The target was the transcriptional regulatory protein PrrA from Mycobacterium kansasii.

Target sequence: MVETGRRRASINGIEIQLTRREFDLLAVLAQHATEILSRARLLELVWGNSHFAADTRVVDAFIDSVRSKLDLVCGPRLLHTVPSAGFVLRVQQ

Starting nanobody, numbered sequentially along the chain: QVQLVESGGGSVQPGGSLRLSCVVSGYTFGKLTMGWFRQVPGKGLEWVSGILPVIGLTYYADSVKGRFTISQDNAKNTVYLQMNSLKPEDTAMYYCAAQRFIPGRGFRAQYWGKGTQVTVSS

Folding the sequences together gives this model.
Amino acid sequence: MVETGRRRASINGIEIQLTRREFDLLAVLAQHATEILSRARLLELVWGNSHFAADTRVVDAFIDSVRSKLDLVCGPRLLHTVPSAGFVLRVQQ
Amino acid sequence: QVQLVESGGGSVQPGGSLRLSCVVSGYTFGKLTMGWFRQVPGKGLEWVSGILPVIGLTYYADSVKGRFTISQDNAKNTVYLQMNSLKPEDTAMYYCAAQRFIPGRGFRAQYWGKGTQVTVSS
Repeated sequence: MVETGRRRASINGIEIQLTRREFDLLAVLAQHATEILSRARLLELVWGNSHFAADTRVVDAFIDSVRSKLDLVCGPRLLHTVPSAGFVLRVQQ
Repeated sequence: QVQLVESGGGSVQPGGSLRLSCVVSGYTFGKLTMGWFRQVPGKGLEWVSGILPVIGLTYYADSVKGRFTISQDNAKNTVYLQMNSLKPEDTAMYYCAAQRFIPGRGFRAQYWGKGTQVTVSS
């Protein structure tokens, strides 16, 4: 179990182990709920570093990790891929 | 204009409980990352707890985990902090804060309440 003090998180009373970067990614997606965020946009918003600006593949790895953790707690209804466009956090209607 | 109004502070004996409320107005509730901070006299501002309302994700400082519970009521645009098993070291001014996402800068606490005093003493 990885606990980072301020990053000890739970959804519906179920603890979720999130690294700092995973938490930041999830927080960004939640702040922009219903808005599709491109890989480039997510890289900028979460990593905020020119070293990562050209390599969007890191975004996919963290999205996969966060989705896996969310799906275990909430089912596959929160984090969605929009092909060719990016990712969106929205509650299934 | 976003406004945050805290209430529920007061004096209690050690082991007691208090429930703080933070009513949010002037902005769409649920889009903000909300949190509680506290300031003990003579010390800096300390983060206590936070919530991402859209998914109900909650998180806590180690010093309060198991004793404090953050929750929300979206219909009332309100965030709560239930504080149980209070200790003298929890004595502080408690502030509700809302973070706005700012592109290129991340989450920044932009809106603060005026605070509500919690005093734990025998």

All structures and outcomes were computed rather than measured, so every effect on binding is a prediction.

The first mutant carried P103Y in the binder's CDR3. The starting design, which served as the current lead, had no reliable placement on the target, so the partners of Pro103 and its other residues were unknown. For this mutant, predicted association was disfavored relative to the lead. Tyr103 had no assignable contacts either, although losing proline may have loosened the loop.

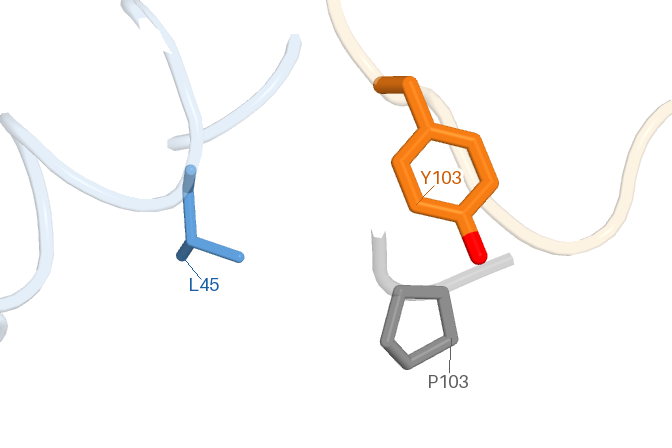
P103Y is shown near target Leu45, with the old binder overlaid on the new pose, the old side chain gray, the new one orange and the target blue. The close-ups each come from a single predicted structure, whose polar contacts are dashed; the text goes by what most predictions agree on, which may be fewer bonds.

K31G removed a charged side chain from CDR1, while L52I moved a side-chain branch closer to the backbone in CDR2. The pair yielded a binder expected to grip the target less firmly than the current lead. Its position remained uncertain, and neither substitution could be singled out.

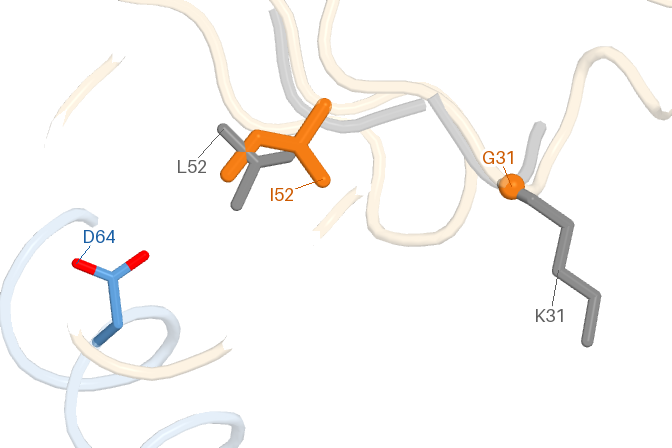
K31G and L52I are shown with target Asp64, the old binder overlaid on the new pose.

V54L and I55T enlarged one hydrophobic CDR2 residue and made its neighbor smaller and polar. Their computed consequence was that binding worsened. No dependable contacts emerged, though threonine would have offered less nonpolar surface to bury.

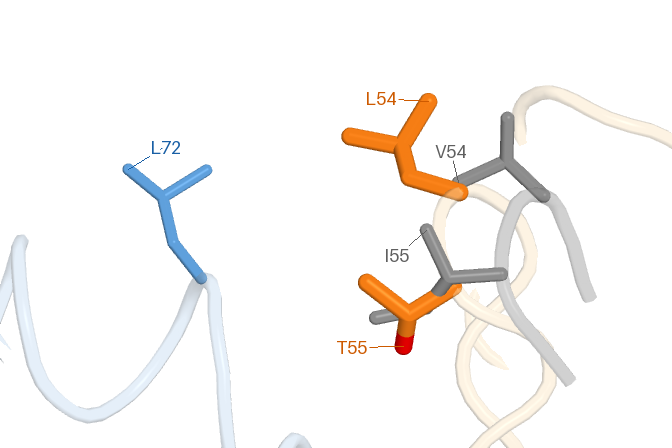
V54L and I55T are shown with target Leu72, the old binder overlaid on the new pose.

Y59L in CDR2 and F101H in CDR3 replaced two large aromatic side chains. For the binder carrying both, modeled association was less favorable than for the current lead. Reduced packing surface was a possible cause, but the model was too uncertain to show it.

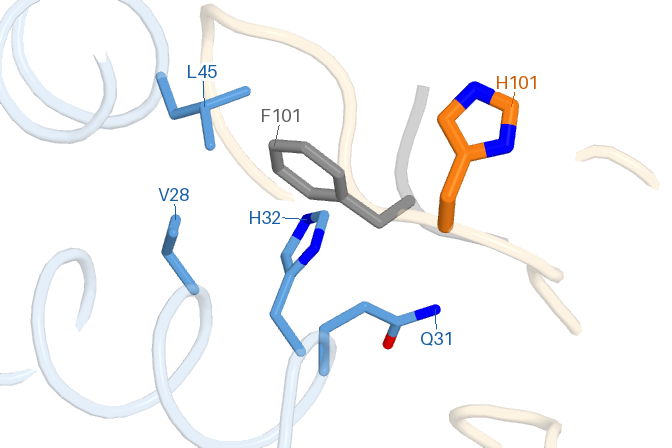
F101H is shown with target Val28, Gln31, His32 and Leu45.

Y59S alone exchanged the binder's Tyr59 for a small residue that retained a hydroxyl group. It yielded a binder predicted to hold the target less firmly than the current lead. The placement was again unresolved, but a hydroxyl apparently could not stand in for the whole tyrosine.

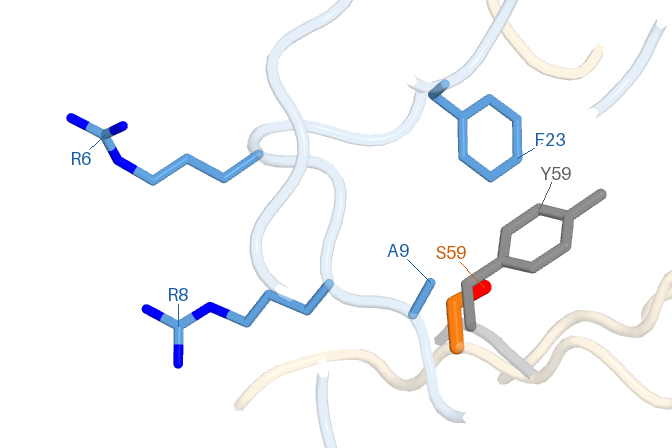
Y59S is shown with target Arg6, Arg8, Ala9 and Phe23.

V54F and I55W put bulky rings in place of two adjacent aliphatic residues in CDR2. The predicted effect was weaker binding. There were no trustworthy contacts to explain this, though added hydrophobic bulk was evidently not enough to settle the binder.

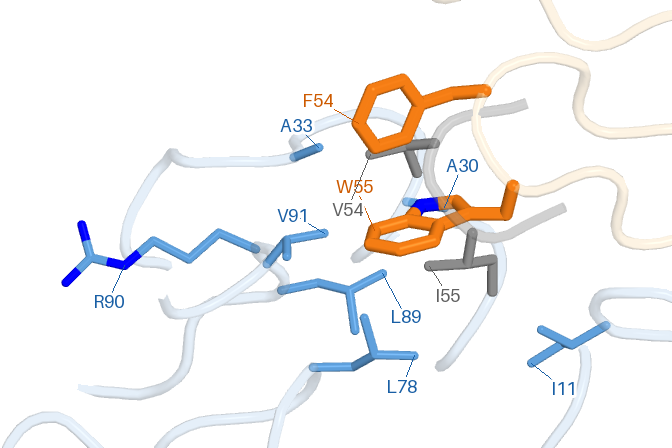
V54F and I55W are shown with target Ile11, Ala30, Ala33, Leu78 and Leu89.

F101V and F107L replaced both CDR3 phenylalanines with smaller aliphatic residues. For this mutant, computed association was disfavored relative to the current lead. It found no well-defined position, and the effects of the two substitutions could not be separated.

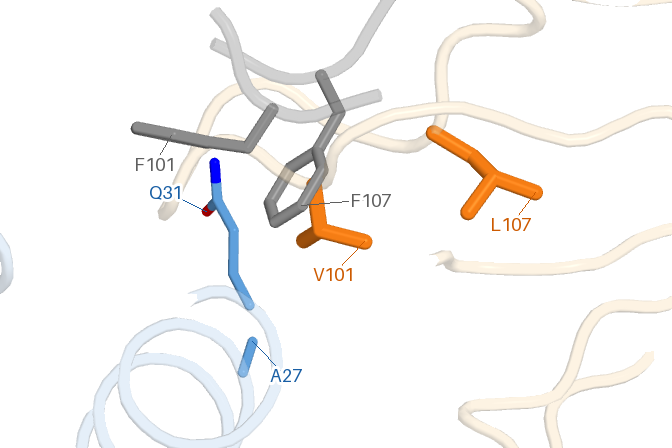
F101V and F107L are shown with target Ala27 and Gln31, the old binder overlaid on the new pose.

L52I and L57G reshaped one CDR2 leucine and removed the side chain of another. Together they yielded a binder expected to grip less firmly than the current lead. Glycine may have cost packing surface or loop rigidity, but no reliable interface was available to check.

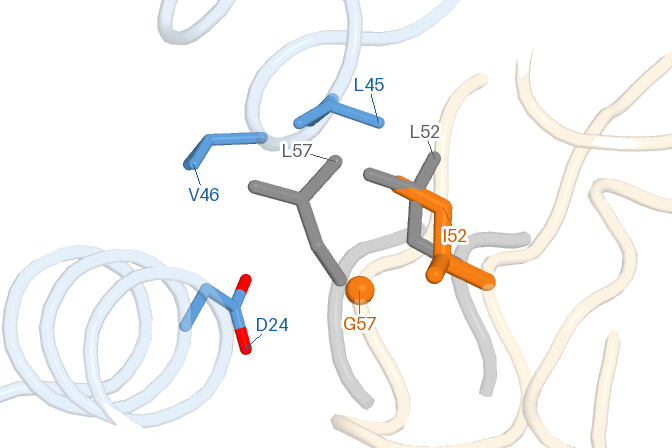
L52I and L57G are shown with target Asp24, Leu45 and Val46, the old binder overlaid on the new pose.

L57D placed a negative charge at the binder's Leu57. As a consequence, modeled binding worsened. Contacts remained undefined, but both this result and the glycine mutant were consistent with a preference for a hydrophobic residue here.

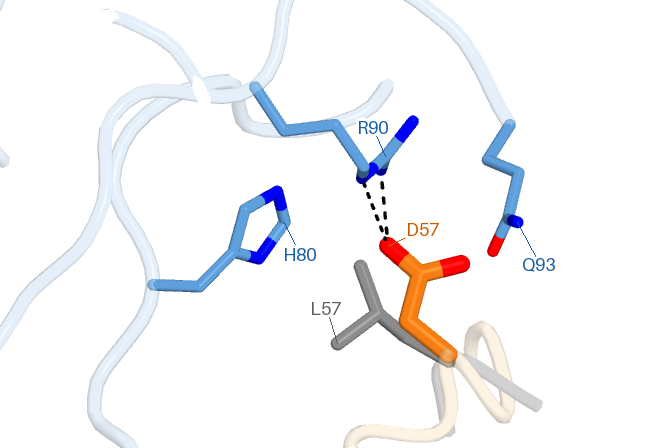
L57D is shown with target His80, Arg90 and Gln93, the old binder overlaid on the new pose.

F101I kept binder position 101 hydrophobic while removing its ring. With this substitution, predicted association was less favorable than for the current lead. Although the placement stayed doubtful, the result suggested that phenylalanine's size or flat shape mattered beyond its hydrophobicity.

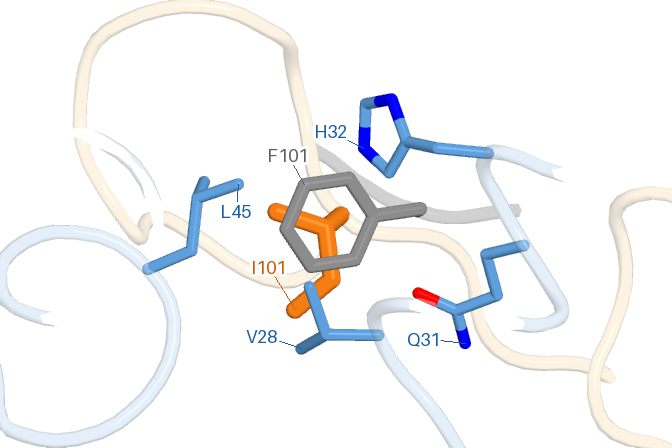
F101I is shown with target Val28, Gln31, His32 and Leu45.

L52I and I55V made two conservative changes in CDR2, shifting a branch and trimming a carbon. They yielded a binder with a weaker computed grip than the current lead. No credible contacts explained why, and L52I was never tested alone.

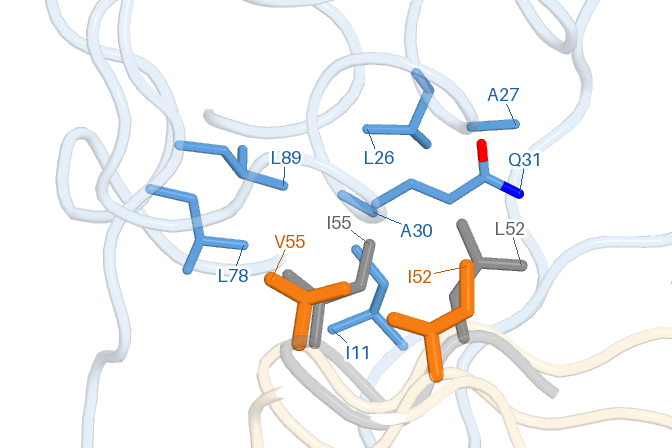
L52I and I55V are shown with target Ile11, Leu26, Ala30, Leu78 and Leu89.

F107L and Q110A shortened two CDR3 side chains, Phe107 and Gln110, whose partners were unknown. Predicted binding improved greatly, and this mutant became the current lead. The binder now took up a well-defined position, with Leu107 against Phe23 and Ala27 on a target helix, while Ala110 made no consistent contact. Leucine may have fitted that nonpolar surface better than a broad ring, or alanine may have altered the loop indirectly. Neither could take sole credit, especially as F107L had fared poorly alongside F101V.

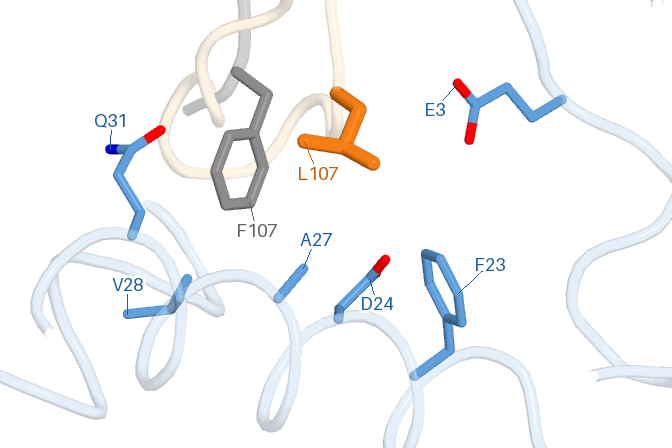
F107L is shown with target Glu3, Phe23, Asp24, Ala27, Val28 and Gln31.

R100S, made in the new lead, replaced a CDR3 arginine that only grazed target Gln31. For this mutant, modeled association was strongly disfavored. Ser100 also grazed Gln31, so the local contacts did not explain the loss. Elsewhere, binder Leu45 lost its packing against target Met1, and binder Trp47 its packing and hydrogen bond with target Glu3. Binder Val54 and Tyr59 gained contacts with target Ala30 and Arg7, respectively, and binder Lys65 formed a salt bridge with target Glu15. Such scattered changes suggested that Arg100 helped set the loop's shape or the binder's orientation.

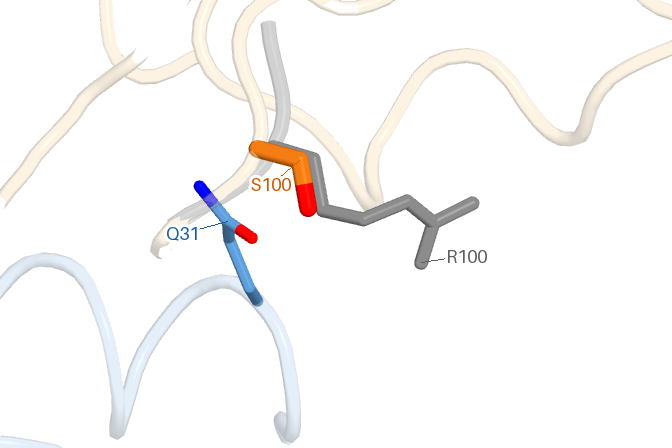
R100S is shown with target Gln31.

Y59I and L107M altered two interface residues. Tyr59 had lain against target Glu3, Gly5, Arg6, Ala9 and Phe23 and hydrogen-bonded to Glu3, while Leu107 had rested on Phe23 and Ala27. The pair yielded a binder predicted to grip far less firmly than the current lead. Ile59 kept only Ala9 and Phe23, and Met107 merely brushed target Thr4, Phe23 and Ala27. Binder Leu52 gained target Ala30, but framework Phe37 and Trp47 lost their hold on target Met1 and Glu3. Poorer packing at either substituted site could have been responsible.

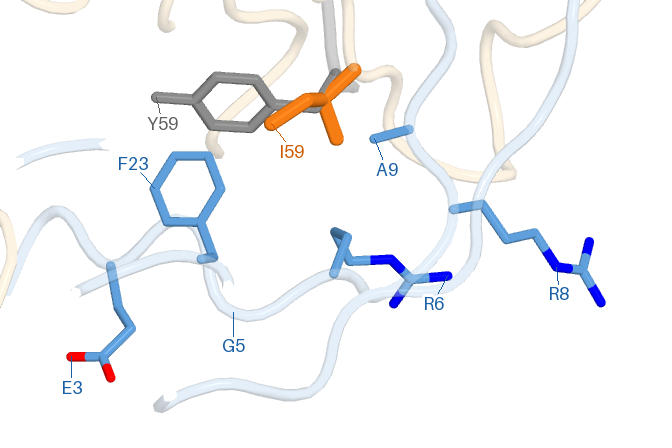
Y59I is shown with target Glu3, Gly5, Arg6, Arg8, Ala9 and Phe23.

L107V shortened the leucine that touched target Phe23 and Ala27. The computed consequence was much weaker binding, and the binder no longer had a reliable placement. Valine, which branches close to the backbone, probably could not reach the helix as well. Together with the methionine and phenylalanine variants, this suggested a need for a particular hydrophobic shape.

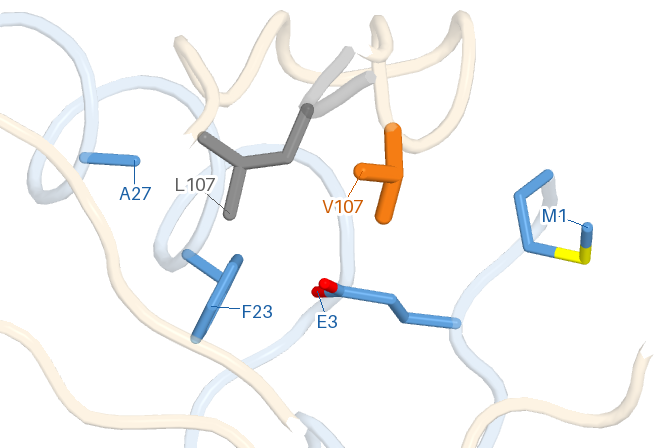
L107V is overlaid on the earlier pose, with target Met1, Glu3, Phe23 and Ala27.

K31S and G104W changed Lys31, which lightly touched target Ala30 and Gln31, and Gly104, whose backbone hydrogen-bonded to that of target Val46. For the binder carrying both, predicted association was far less favorable than for the current lead. No dependable interface remained. Tryptophan may have blocked the close backbone approach that glycine allowed in CDR3, although K31S could also have contributed.

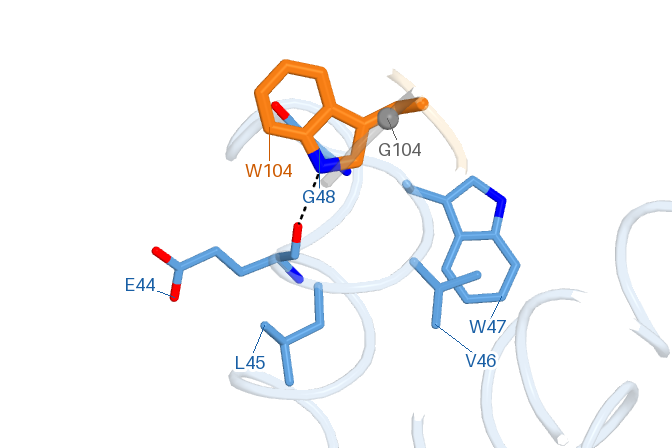
G104W is shown with target Glu44, Leu45, Val46, Trp47 and Gly48.

F101E replaced a ring that nestled against target Asp24, Ala27, Val28 and Val46, at a position whose backbone hydrogen-bonded to target Gln31. It yielded a binder expected to hold far less firmly than the current lead, and its placement became uncertain. Burying a carboxylate among nonpolar residues, beside the negative Asp24, was probably costly. Like histidine, valine and isoleucine, glutamate also lacked phenylalanine's broad hydrophobic face.

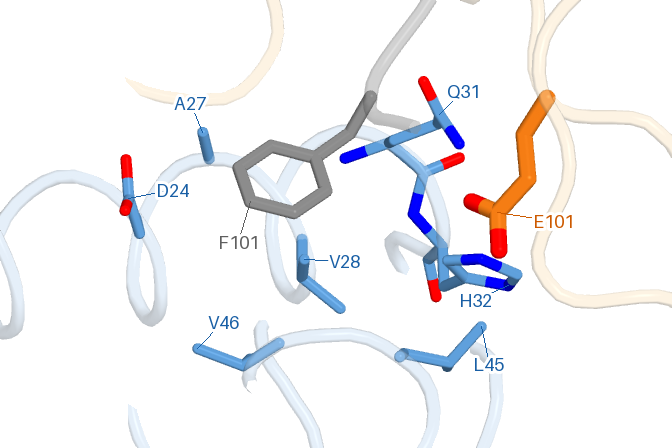
F101E is overlaid on the earlier pose, with target Asp24, Ala27, Val28, Gln31 and Val46.

Y59D and F101Y changed the tyrosine lying between target Glu3 and Phe23 and the phenylalanine beside target Val28 and Val46. Modeled binding worsened sharply. Asp59 formed a salt bridge with target Arg7 but retained only Ala9 as a packing partner. Tyr101 lost target Ala27, kept its other contacts, and added hydrogen bonds to Asp24 and the Val46 backbone. Binder Lys31, Leu52 and Val54 gained packing around target Ala30 and Gln31, while the framework lost its packing on Met1 and hydrogen bond to Glu3. The new polar bonds apparently did not repay the lost packing, though neither substitution was isolated.

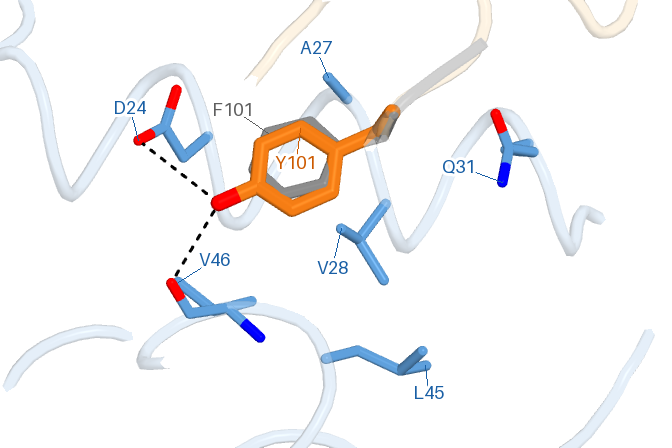
F101Y is shown with target Asp24, Ala27, Val28, Gln31, Leu45 and Val46.

P53V replaced a CDR2 proline that rested on target Ala30. For this mutant, predicted association was favored over the current lead, and the substitution was kept. Val53 made no persistent contact, but neighboring Val54 now met Ala30. Binder Leu52 left target Phe23, and binder Trp47 and Tyr59 lost their hydrogen bonds to target Glu3. Releasing proline's backbone constraint may have let CDR2 settle better. Contacts alone did not explain the gain, since Val54 had also reached Ala30 in two rejected mutants.

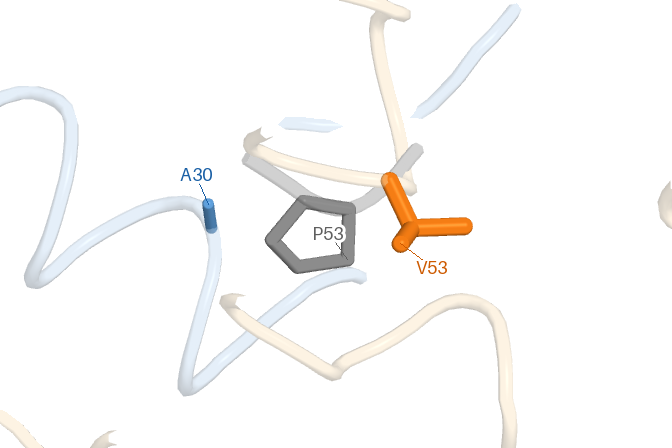
P53V is shown with target Ala30.

The best design overall carried P53V, F107L and Q110A. It had a confidently modeled interface and was predicted to bind far better than the starting nanobody.

Final sequence: QVQLVESGGGSVQPGGSLRLSCVVSGYTFGKLTMGWFRQVPGKGLEWVSGILVVIGLTYYADSVKGRFTISQDNAKNTVYLQMNSLKPEDTAMYYCAAQRFIPGRGLRAAYWGKGTQVTVSS

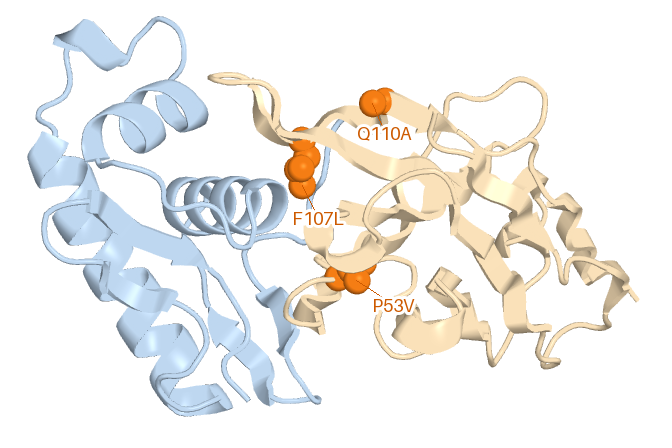
The final complex is shown with the target pale blue, the binder pale orange and the side chains that differ from the start as orange spheres.

Against this target, the predictions favored closely fitted hydrophobic side chains along the helix bearing Phe23, Ala27 and Ala30. In the binder's CDR3, that meant phenylalanine at 101 and leucine at 107, with Pro103 against target Leu45 and Gly104 bonded to the backbone of target Val46. Arginine at 100 and valine rather than proline at 53 were also favored, probably for indirect effects on the loops.

In CDR2, the favored design kept aliphatic residues at 52, 54, 55 and 57, covering target Ala9, Ile11, Leu26, Ala30, Ala33, Leu78 and Leu89. Binder Thr58 hydrogen-bonded to the target strand at Ser10, and the large ring of Tyr59 spanned target Gly5, Arg6, Ala9 and Phe23. Framework Phe37, Leu45 and Trp47 lay against the target's N-terminal segment, and binder Gln99 hydrogen-bonded to its Glu3, although these four positions were never varied.

The predictions argued against negative charge at binder positions 57 and 101, smaller side chains at 59 and 101, valine at 107 and, less certainly, bulk at 104. On the whole, they favored preserving well-shaped nonpolar packing over trading it for extra salt bridges or hydrogen bonds.